# Designing a minibinder for a Campylobacter DUF3168 protein

The target is a DUF3168 domain-containing protein from Campylobacter.

Target sequence: MKTLKDAYLALKKIVPNSIDISNASPQGGVYLLFKGLNQININVDLVSFIILIQAKSLNDDNFSALSLVDSIRREFIKHDFLLADTGDISAQFKGFNGMLYSYEMSVSFKIFRDDI

Starting binder sequence: SERREEITRIILEILAAAVQAEDLDLFETLAAVKARIPVRDKEERQFVADVLQRGYNRAEDELERRRRERAA

In silico complex, binder last:
């Protein structure tokens, strides 16, 4: 992967049910956020994304917070060679707004720029 | 090390076959590498991941170069 777009498209394949946050629903969903980029070596960047999970329930169905986190975590494990570090797969509770529970998962990729 | 050289050889063979077939896909390549290379620890996983990513980028460039040459 050479670009931020390459990393984003790879993440979309790992989390295919994710949507652009500009299309956020009152019913919840799974959203991708660009967290940042850090150069870690000559022509190597660490690119980080946040997966925002919003659900109406903790454990009622396949769209509950626990079901979504488990499903996404399994996809990360399945594609671990794409990820910069899979040792610290985590999900953090971010809040409840009276309707939706919010959790964040983090993922990072290395991009290898072909710059000399 | 001999182990790392073997890992590199296997990854390059998989990528060379995909380039020859003009059927290069990142996720298919990842699945093929994972099936052939049982990693022993976290350091080896990161080595495999880095070799795969660098090799895949070079394979994409080679296919793009071939496509441009045919169009000229």
């Amino acid at each position: 992967m050479k670009t931020l777009k390459d990393a984003y498209l790879a993440l979309k394949k790992i989390v295919p049910n994710s949507i652009d946050i500009s299309n956020a629903s009152p019913q919840g969903g799974v959203y991708l956020l660009f967290k940042g980029l850090n150069q870690i070596n000559i022509n190597v960047d660490l690119v980080s994304f946040i997966i925002l999970i919003q659900a109406k329930s903790l454990n009622d169905d396949n769209f509950s917070a626990l079901s979504l986190v488990d499903s996404i975590r399994r996809e990360f494990i399945k594609h671990d060679f794409l990820l910069a570090d899979t040792g610290d797969i985590s999900a953090q509770f971010k809040g409840f707004n009276g309707m939706l529970y919010s959790y964040e998962m983090s993922v990072s990729f290395k991009i290898f720029r072909d710059d000399i | 090390s001999e182990r790392r050289e073997e890992i590199t050889r296997i990854i390059l063979e998989i990528l060379a076959a995909a380039v020859q077939a003009e059927d290069l896909d990142l996720f298919e390549t990842l699945a093929a590498v994972k099936a052939r290379i049982p990693v022993r620890d976290k350091e080896e996983r990161q080595f495999v991941a880095d070799v795969l990513q660098r090799g895949y980028n070079r394979a994409e460039d080679e296919l793009e170069r071939r496509r441009r040459e045919r169009a000229a």

All structures here are computer-generated, and every binding effect is predicted from them rather than measured.

## 1. R45Y/A49M

In binder helix 3, Arg45 hydrogen-bonds to the target backbone at Asp80, Leu83 and Ala84, and both it and Ala49 touch target Phe81. Will the target be bound less tightly after R45Y/A49M?

Yes, far less tightly, the prediction says. No reliable binding arrangement emerges. Tyrosine probably cannot reproduce arginine's fan of hydrogen bonds, and methionine may crowd Phe81.

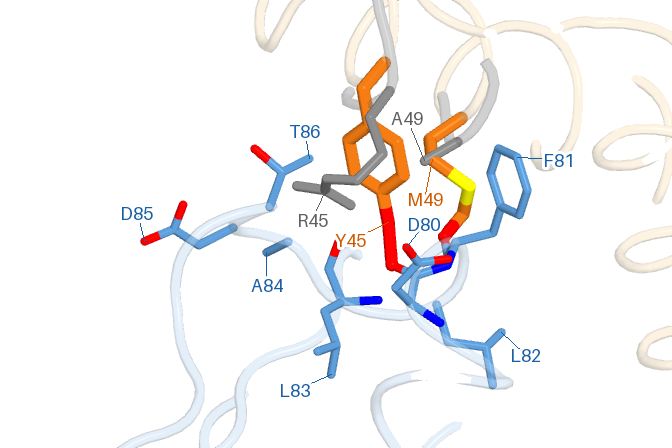
R45Y/A49M beside target Asp80 through Thr86, with old side chains gray, new ones orange and target residues blue. The close-ups each come from a single predicted structure, whose polar contacts are dashed; only those that persist from model to model count as bonds in the text.

## 2. D25Y/K34V/D50F

Binder Asp25, Lys34 and Asp50 form salt bridges with target Lys13, Asp80 and Lys110, respectively. What happens to binding when the binder carries D25Y/K34V/D50F?

Predicted binding deteriorates sharply, and the binder's placement becomes uncertain. None of the uncharged replacements can form a salt bridge, though we cannot tell which loss matters most.

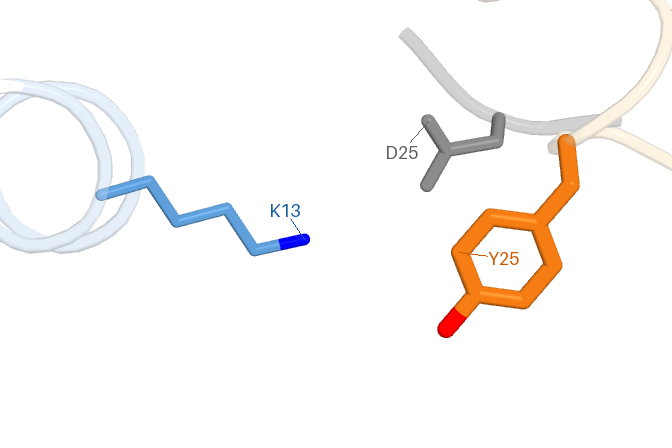
D25Y near target Lys13, superposed on the earlier pose.

## 3. F27D/N57Y

Phe27, in binder helix 2, nestles among target Ala10, Lys13, Ile14, His79 and Leu82. In helix 3, Asn57 hydrogen-bonds to the backbone of target Met1 and Phe112. If we swap in F27D/N57Y, does the binder hold on any differently?

Yes, it is predicted to lose much of its hold, with no dependable docking. A charge in a largely nonpolar hollow could be responsible, as could a bulky ring replacing a small amide.

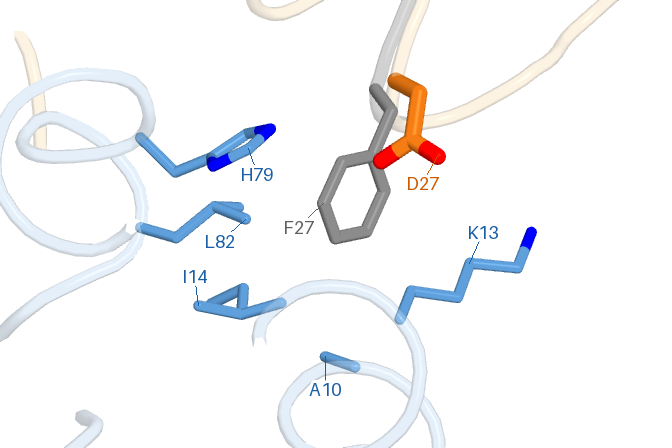
F27D among target Ala10, Lys13, Ile14, His79 and Leu82, superposed on the earlier pose.

## 4. Q53I

Gln53, in binder helix 3, hydrogen-bonds to the backbone of target Met1 and rests against Phe112. Is the target expected to be bound less tightly after Q53I?

No, about equally tightly, and the starting binder remains the working design. Isoleucine touches both target residues, so nonpolar contact may offset the missing hydrogen bond. Elsewhere, binder Asp25 loses its salt bridge and Leu26 leaves target Met1.

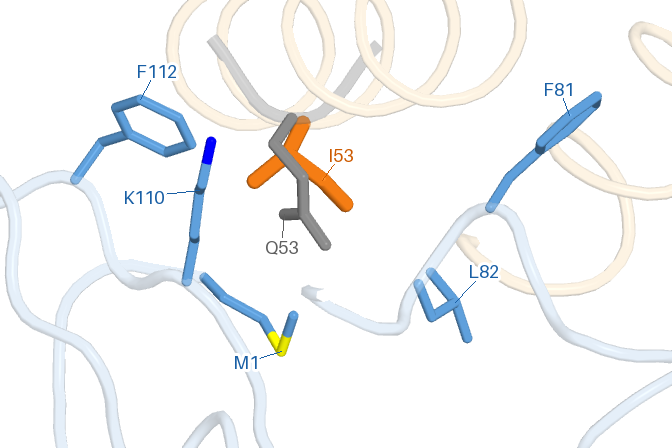
Q53I beside target Met1, Lys110 and Phe112.

## 5. F27A/K42R/V48T

Binder Phe27 fills its hollow, while in helix 3 Lys42 grazes target Asp85 and Val48 meets target Phe81. What happens to binding with F27A/K42R/V48T?

Computed binding deteriorates. Arg42 gains a salt bridge to Asp85 and Thr48 still meets Phe81, but Ala27 makes no lasting contact, and binder Asp25, Leu26 and Gln53 each lose an interaction. The emptied hollow is a plausible cause, although three substitutions share the result.

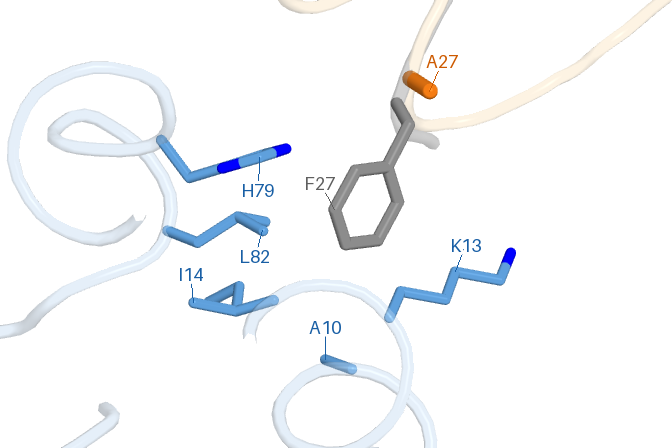
F27A facing target Ala10, Lys13, Ile14, His79 and Leu82.

## 6. F27E

Now only binder Phe27 changes, the ring that spans from target Ala10 and Ile14 to His79 and Leu82. Does the F27E variant hold on any differently?

Yes, its modelled grip is weaker. Glutamate touches and hydrogen-bonds to His79 but abandons the ring's other partners, and neighboring binder contacts rearrange. A polar bond apparently cannot repay the loss of broad nonpolar burial here.

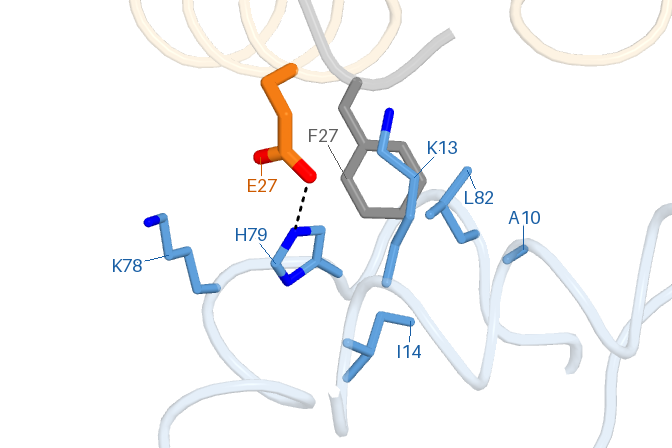
F27E among target Ala10, Lys13, Ile14, His79 and Leu82.

## 7. K34I/V48M

From binder helix 2, Lys34 bonds to the backbone of target Ile77 and Lys78 and pairs with Asp80. Like binder Val48, it also lies against target Phe81. Will the target be bound less tightly after K34I/V48M?

Yes, much less tightly by prediction, and no convincing complex forms. Isoleucine lacks the amino group behind those polar bonds, and methionine may be too long for position 48.

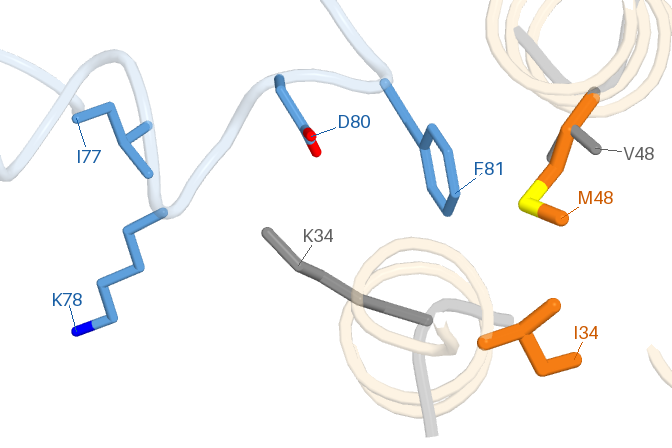
K34I/V48M near target Ile77, Lys78, Asp80 and Phe81, superposed on the earlier pose.

## 8. L30M/Q46N

Leu30, in binder helix 2, touches target Phe81 and Leu82. Gln46, in helix 3, only brushes the target around Ala84. What happens to binding when the binder carries L30M/Q46N?

Predicted binding improves, and this becomes the working design. Met30 keeps both contacts and adds target His79, while Asn46 stays peripheral. Binder Arg45 also reaches target Thr86, though Asp25 loses its salt bridge. Flexible methionine may fit this surface better, but neither substitution is tested alone.

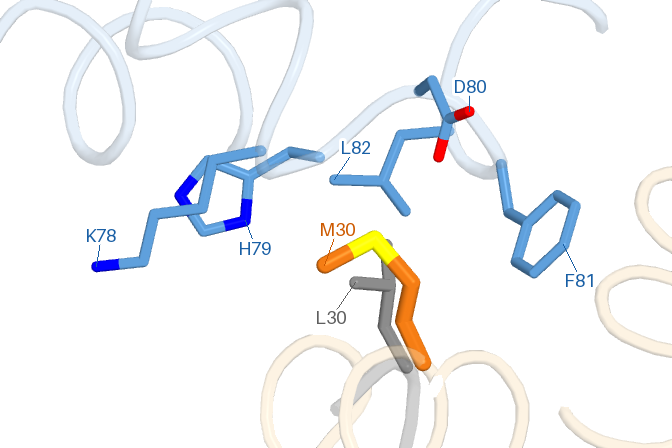
L30M beside target His79, Phe81 and Leu82.

## 9. R45N/D61Q

Binder Arg45 now bonds to the backbone of target Asp80, Leu83 and Asp85. Farther along helix 3, Asp61 pairs with target Lys2 but sits near the like-charged Asp114. Does R45N/D61Q change the binder's hold?

Yes, the predicted hold is far weaker. Asn45 touches target Phe81 and bonds to Thr86, but seems too short for arginine's backbone partners. Gln61 trades its salt bridge for a hydrogen bond to Asp114. Binder Lys34 also loses its backbone bonds, suggesting that the disturbance spreads.

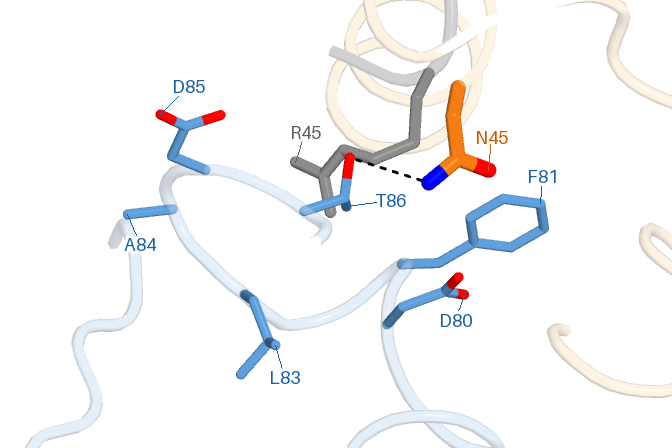
R45N beside target Asp80, Phe81, Leu83, Asp85 and Thr86.

## 10. K34S/R45Q/N57M

Binder Lys34, Arg45 and Asn57 all hydrogen-bond to the target's backbone. Will the target be bound less tightly after K34S/R45Q/N57M?

Yes, the calculation has it bound far less tightly, in no well-defined orientation. Serine and glutamine are shorter than the residues they replace and uncharged, and methionine is nonpolar, so several anchors probably go at once.

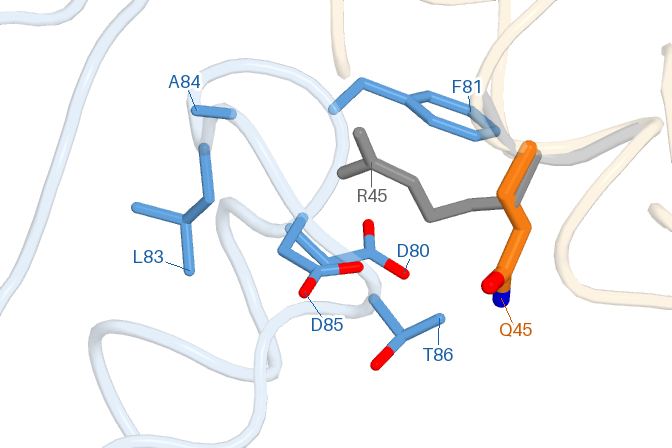
R45Q near target Asp80, Leu83 and Asp85, superposed on the earlier pose.

## 11. L52M

Leu52, in binder helix 3, scarcely reaches target Phe81. What happens to binding with L52M?

Binding is predicted to improve, and Met52 joins the working design. It settles against Phe81, and this time the gain belongs to a single substitution. Closer nonpolar contact with the ring is the likely reason.

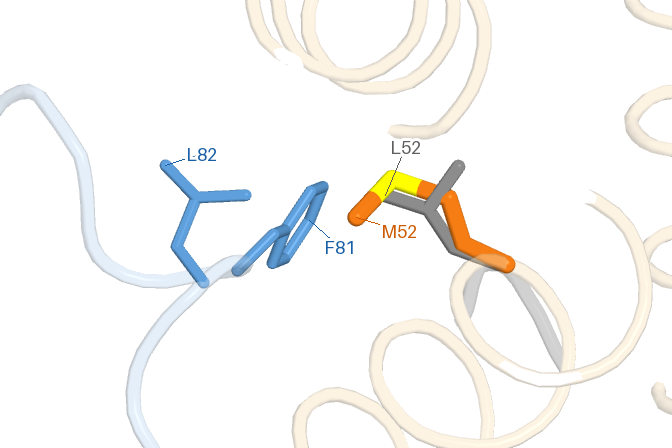
L52M beside target Phe81 and Leu82.

## 12. F27L/K42E

Binder Phe27 still occupies its hollow, and Lys42 now forms a salt bridge with target Asp85. If we swap in F27L/K42E, does the binder hold on any differently?

Yes, it loses hold in the model. Leu27 keeps target Lys13, His79 and Leu82 but misses Ala10 and Ile14. Glu42 hydrogen-bonds to target Thr86 while facing Asp85's negative charge. Either could be costly, and new bonds from binder Asp25 and Gln53 do not compensate.

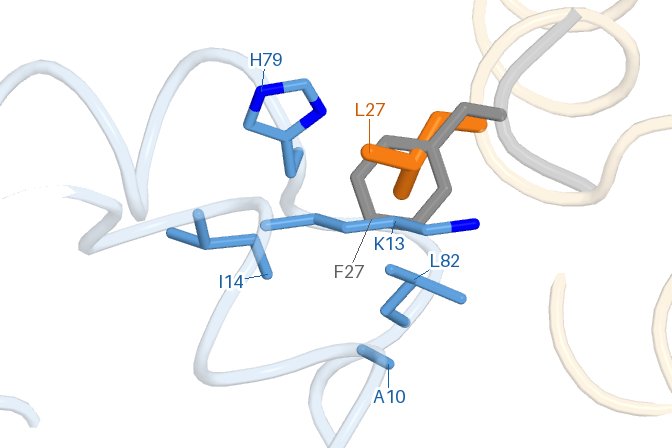
F27L among target Ala10, Lys13, Ile14, His79 and Leu82.

## 13. K42E

Here only binder Lys42, the partner of target Asp85, is replaced. Will the target be bound less tightly after K42E?

No, predicted binding is about the same, so the working design stands. Glutamate bonds to both the backbone and side chain of target Thr86, perhaps balancing the repulsion from Asp85. This points to F27L as the main liability in design 12.

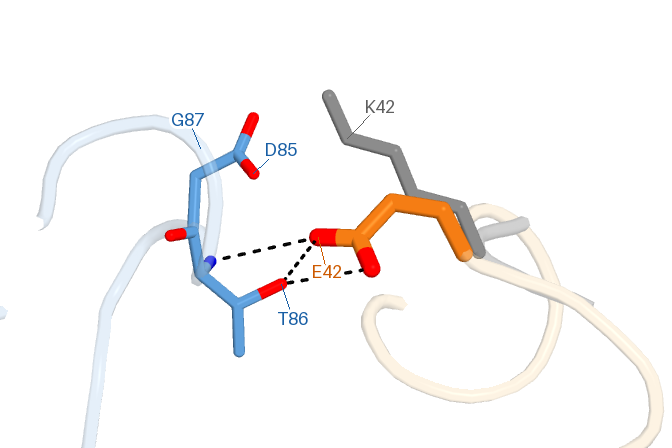
K42E beside target Asp85, Thr86 and Gly87.

## 14. F27L/N46Q

Binder Phe27 reaches into the hollow as far as target Ala10 and Ile14, while Asn46 skims target Ala84 and Asp85. What happens to binding with F27L/N46Q?

Computed binding deteriorates greatly. Gln46 gains a bond to the Ala84 backbone, and binder Asp25 and Gln53 gain bonds too, but Leu27 touches only target Lys13 and His79. Leucine again seems to underfill the hollow, though the contacts do not fully explain so large a drop.

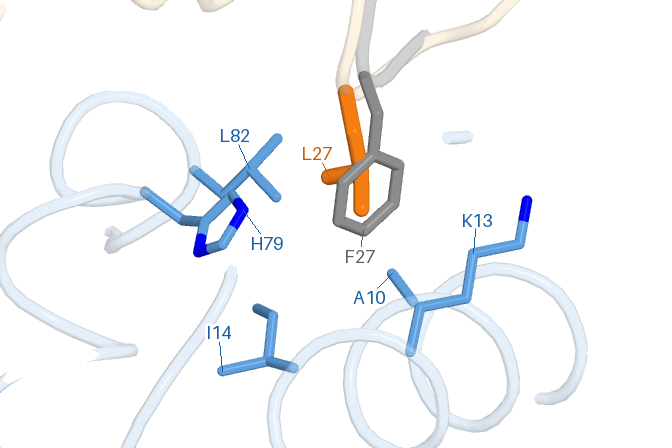
F27L facing target Ala10, Lys13, Ile14, His79 and Leu82.

## 15. K34N/N46H/N57T

Binder Lys34 grips target Ile77, Lys78 and Asp80, Asn46 lies loosely by Ala84, and Asn57 bonds to Met1 and Phe112. Does K34N/N46H/N57T change the binder's hold?

Yes, the predicted hold is much poorer, and the binder finds no clear resting place. All three replacements can form hydrogen bonds, but polarity probably counts for little without the reach and geometry to meet a partner.

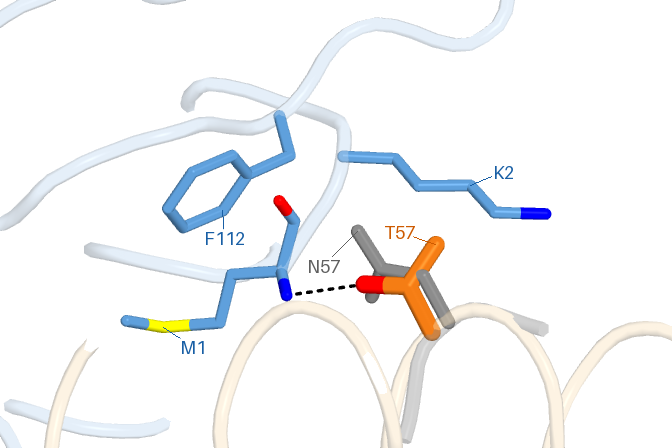
N57T near target Met1, Lys2 and Phe112.

## 16. K42E/N46Q/M52I

Along binder helix 3, Lys42 pairs with target Asp85, Asn46 lightly touches Ala84 and Asp85, and Met52 leans on Phe81. Will the target be bound less tightly after K42E/N46Q/M52I?

No, more tightly, according to the prediction, and all three substitutions enter the working design. Glu42 lies against Thr86 and bonds to it, Gln46 bonds to Asp85 and the Ala84 backbone, and Ile52 keeps Phe81. Binder Gln53 gains a bond to the target Lys110 backbone, while helix 2 sheds some contact with His79 and Leu82.

K42E alone made little difference, and glutamine is what position 46 held at the start, so the benefit may lie in the combination.

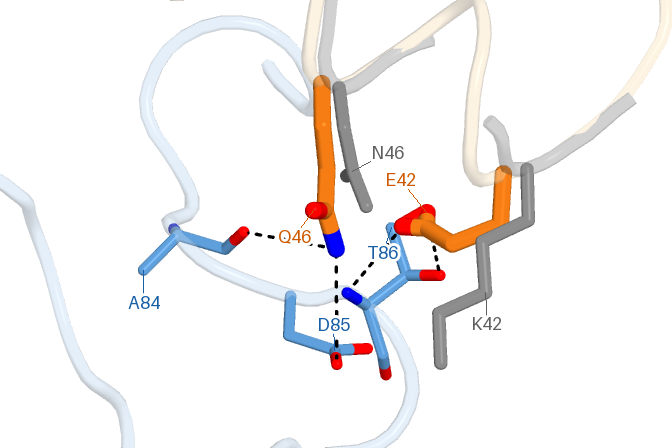
K42E/N46Q beside target Ala84, Asp85 and Thr86.

## 17. K34N/N57D

Binder Lys34 retains its bonds to target Ile77, Lys78 and Asp80, and Asn57 bridges the backbone of target Met1 and Phe112. What happens to binding with K34N/N57D?

Modelled binding deteriorates steeply. Asn34 has no consistent partner, presumably being too short. Asp57 keeps the Met1 bond and touches target Lys2 but loses Phe112, perhaps because it lacks asparagine's hydrogen-bond donor. Both losses may contribute.

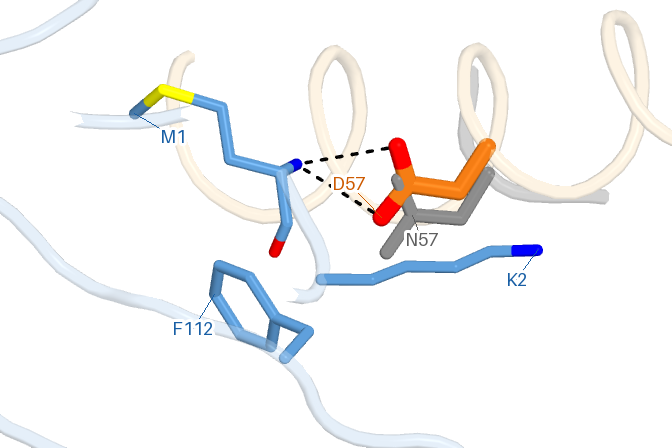
N57D beside target Met1, Lys2 and Phe112.

## 18. E42T/D61Y

At opposite ends of the helix 3 interface, binder Glu42 bonds to target Thr86 and Asp61 pairs with target Lys2. Each also sits near a target aspartate. Does the E42T/D61Y variant hold on any differently?

Yes, it is expected to hold less well. Neither new side chain stays in touch with the target, and binder Gln46 loses its bond to the target Ala84 backbone. Relieving the like-charge repulsions apparently does not repay the bonds given up.

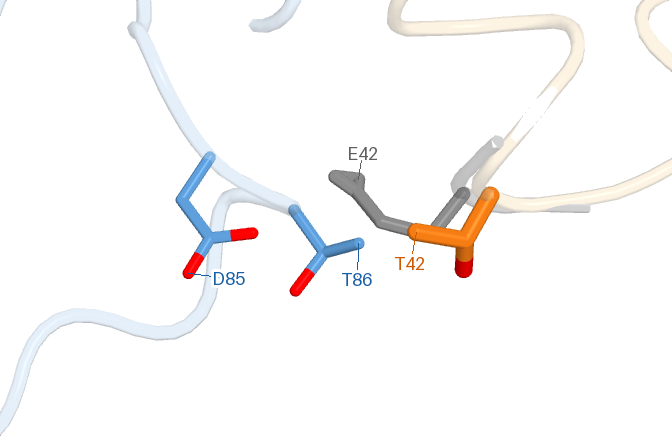
E42T near target Asp85 and Thr86.

## What the target wants

The best overall is design 16, which differs from the start by L30M, K42E and L52I. Its interface is modelled with confidence, and its predicted binding is far better than the starting binder's.

Final binder sequence: SERREEITRIILEILAAAVQAEDLDLFETMAAVKARIPVRDEEERQFVADVIQRGYNRAEDELERRRRERAA

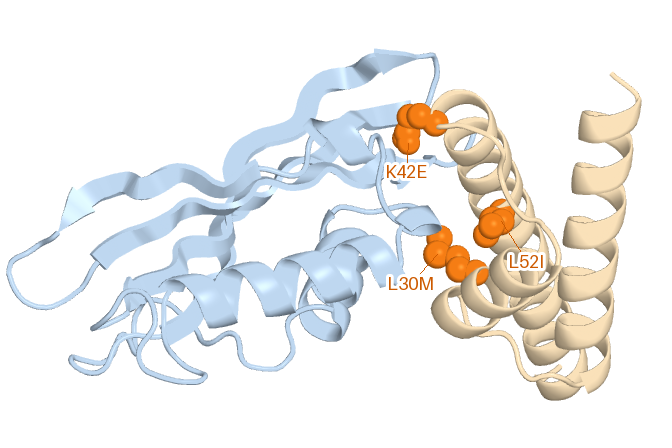
The final complex, with the target pale blue, the binder pale orange and side chains that differ from the start as orange spheres.

The predictions favor a nonpolar collar around target Phe81, built from binder Met30, Val33, Val39, Val48, Ala49 and methionine or isoleucine at 52. They also favor phenylalanine at binder position 27, reaching target Ala10 and Ile14. Every design with a smaller or acidic residue there fares worse.

Around this core, they favor side chains that bond to the target's backbone: long, positive Lys34 and Arg45, and the amide of Asn57. Every design replacing one of these falls far behind, though always with other substitutions present. The salt bridges from binder Asp50 to target Lys110 and from Asp61 to target Lys2 seem worth keeping, with the same caveat.

There is more freedom at binder position 53, which tolerates isoleucine, and at 42, which accepts either charge and does best as glutamate alongside Gln46 and Ile52. Above all, the predictions argue against shrinking Phe27 or trading the backbone anchors for side chains that cannot make the same bonds.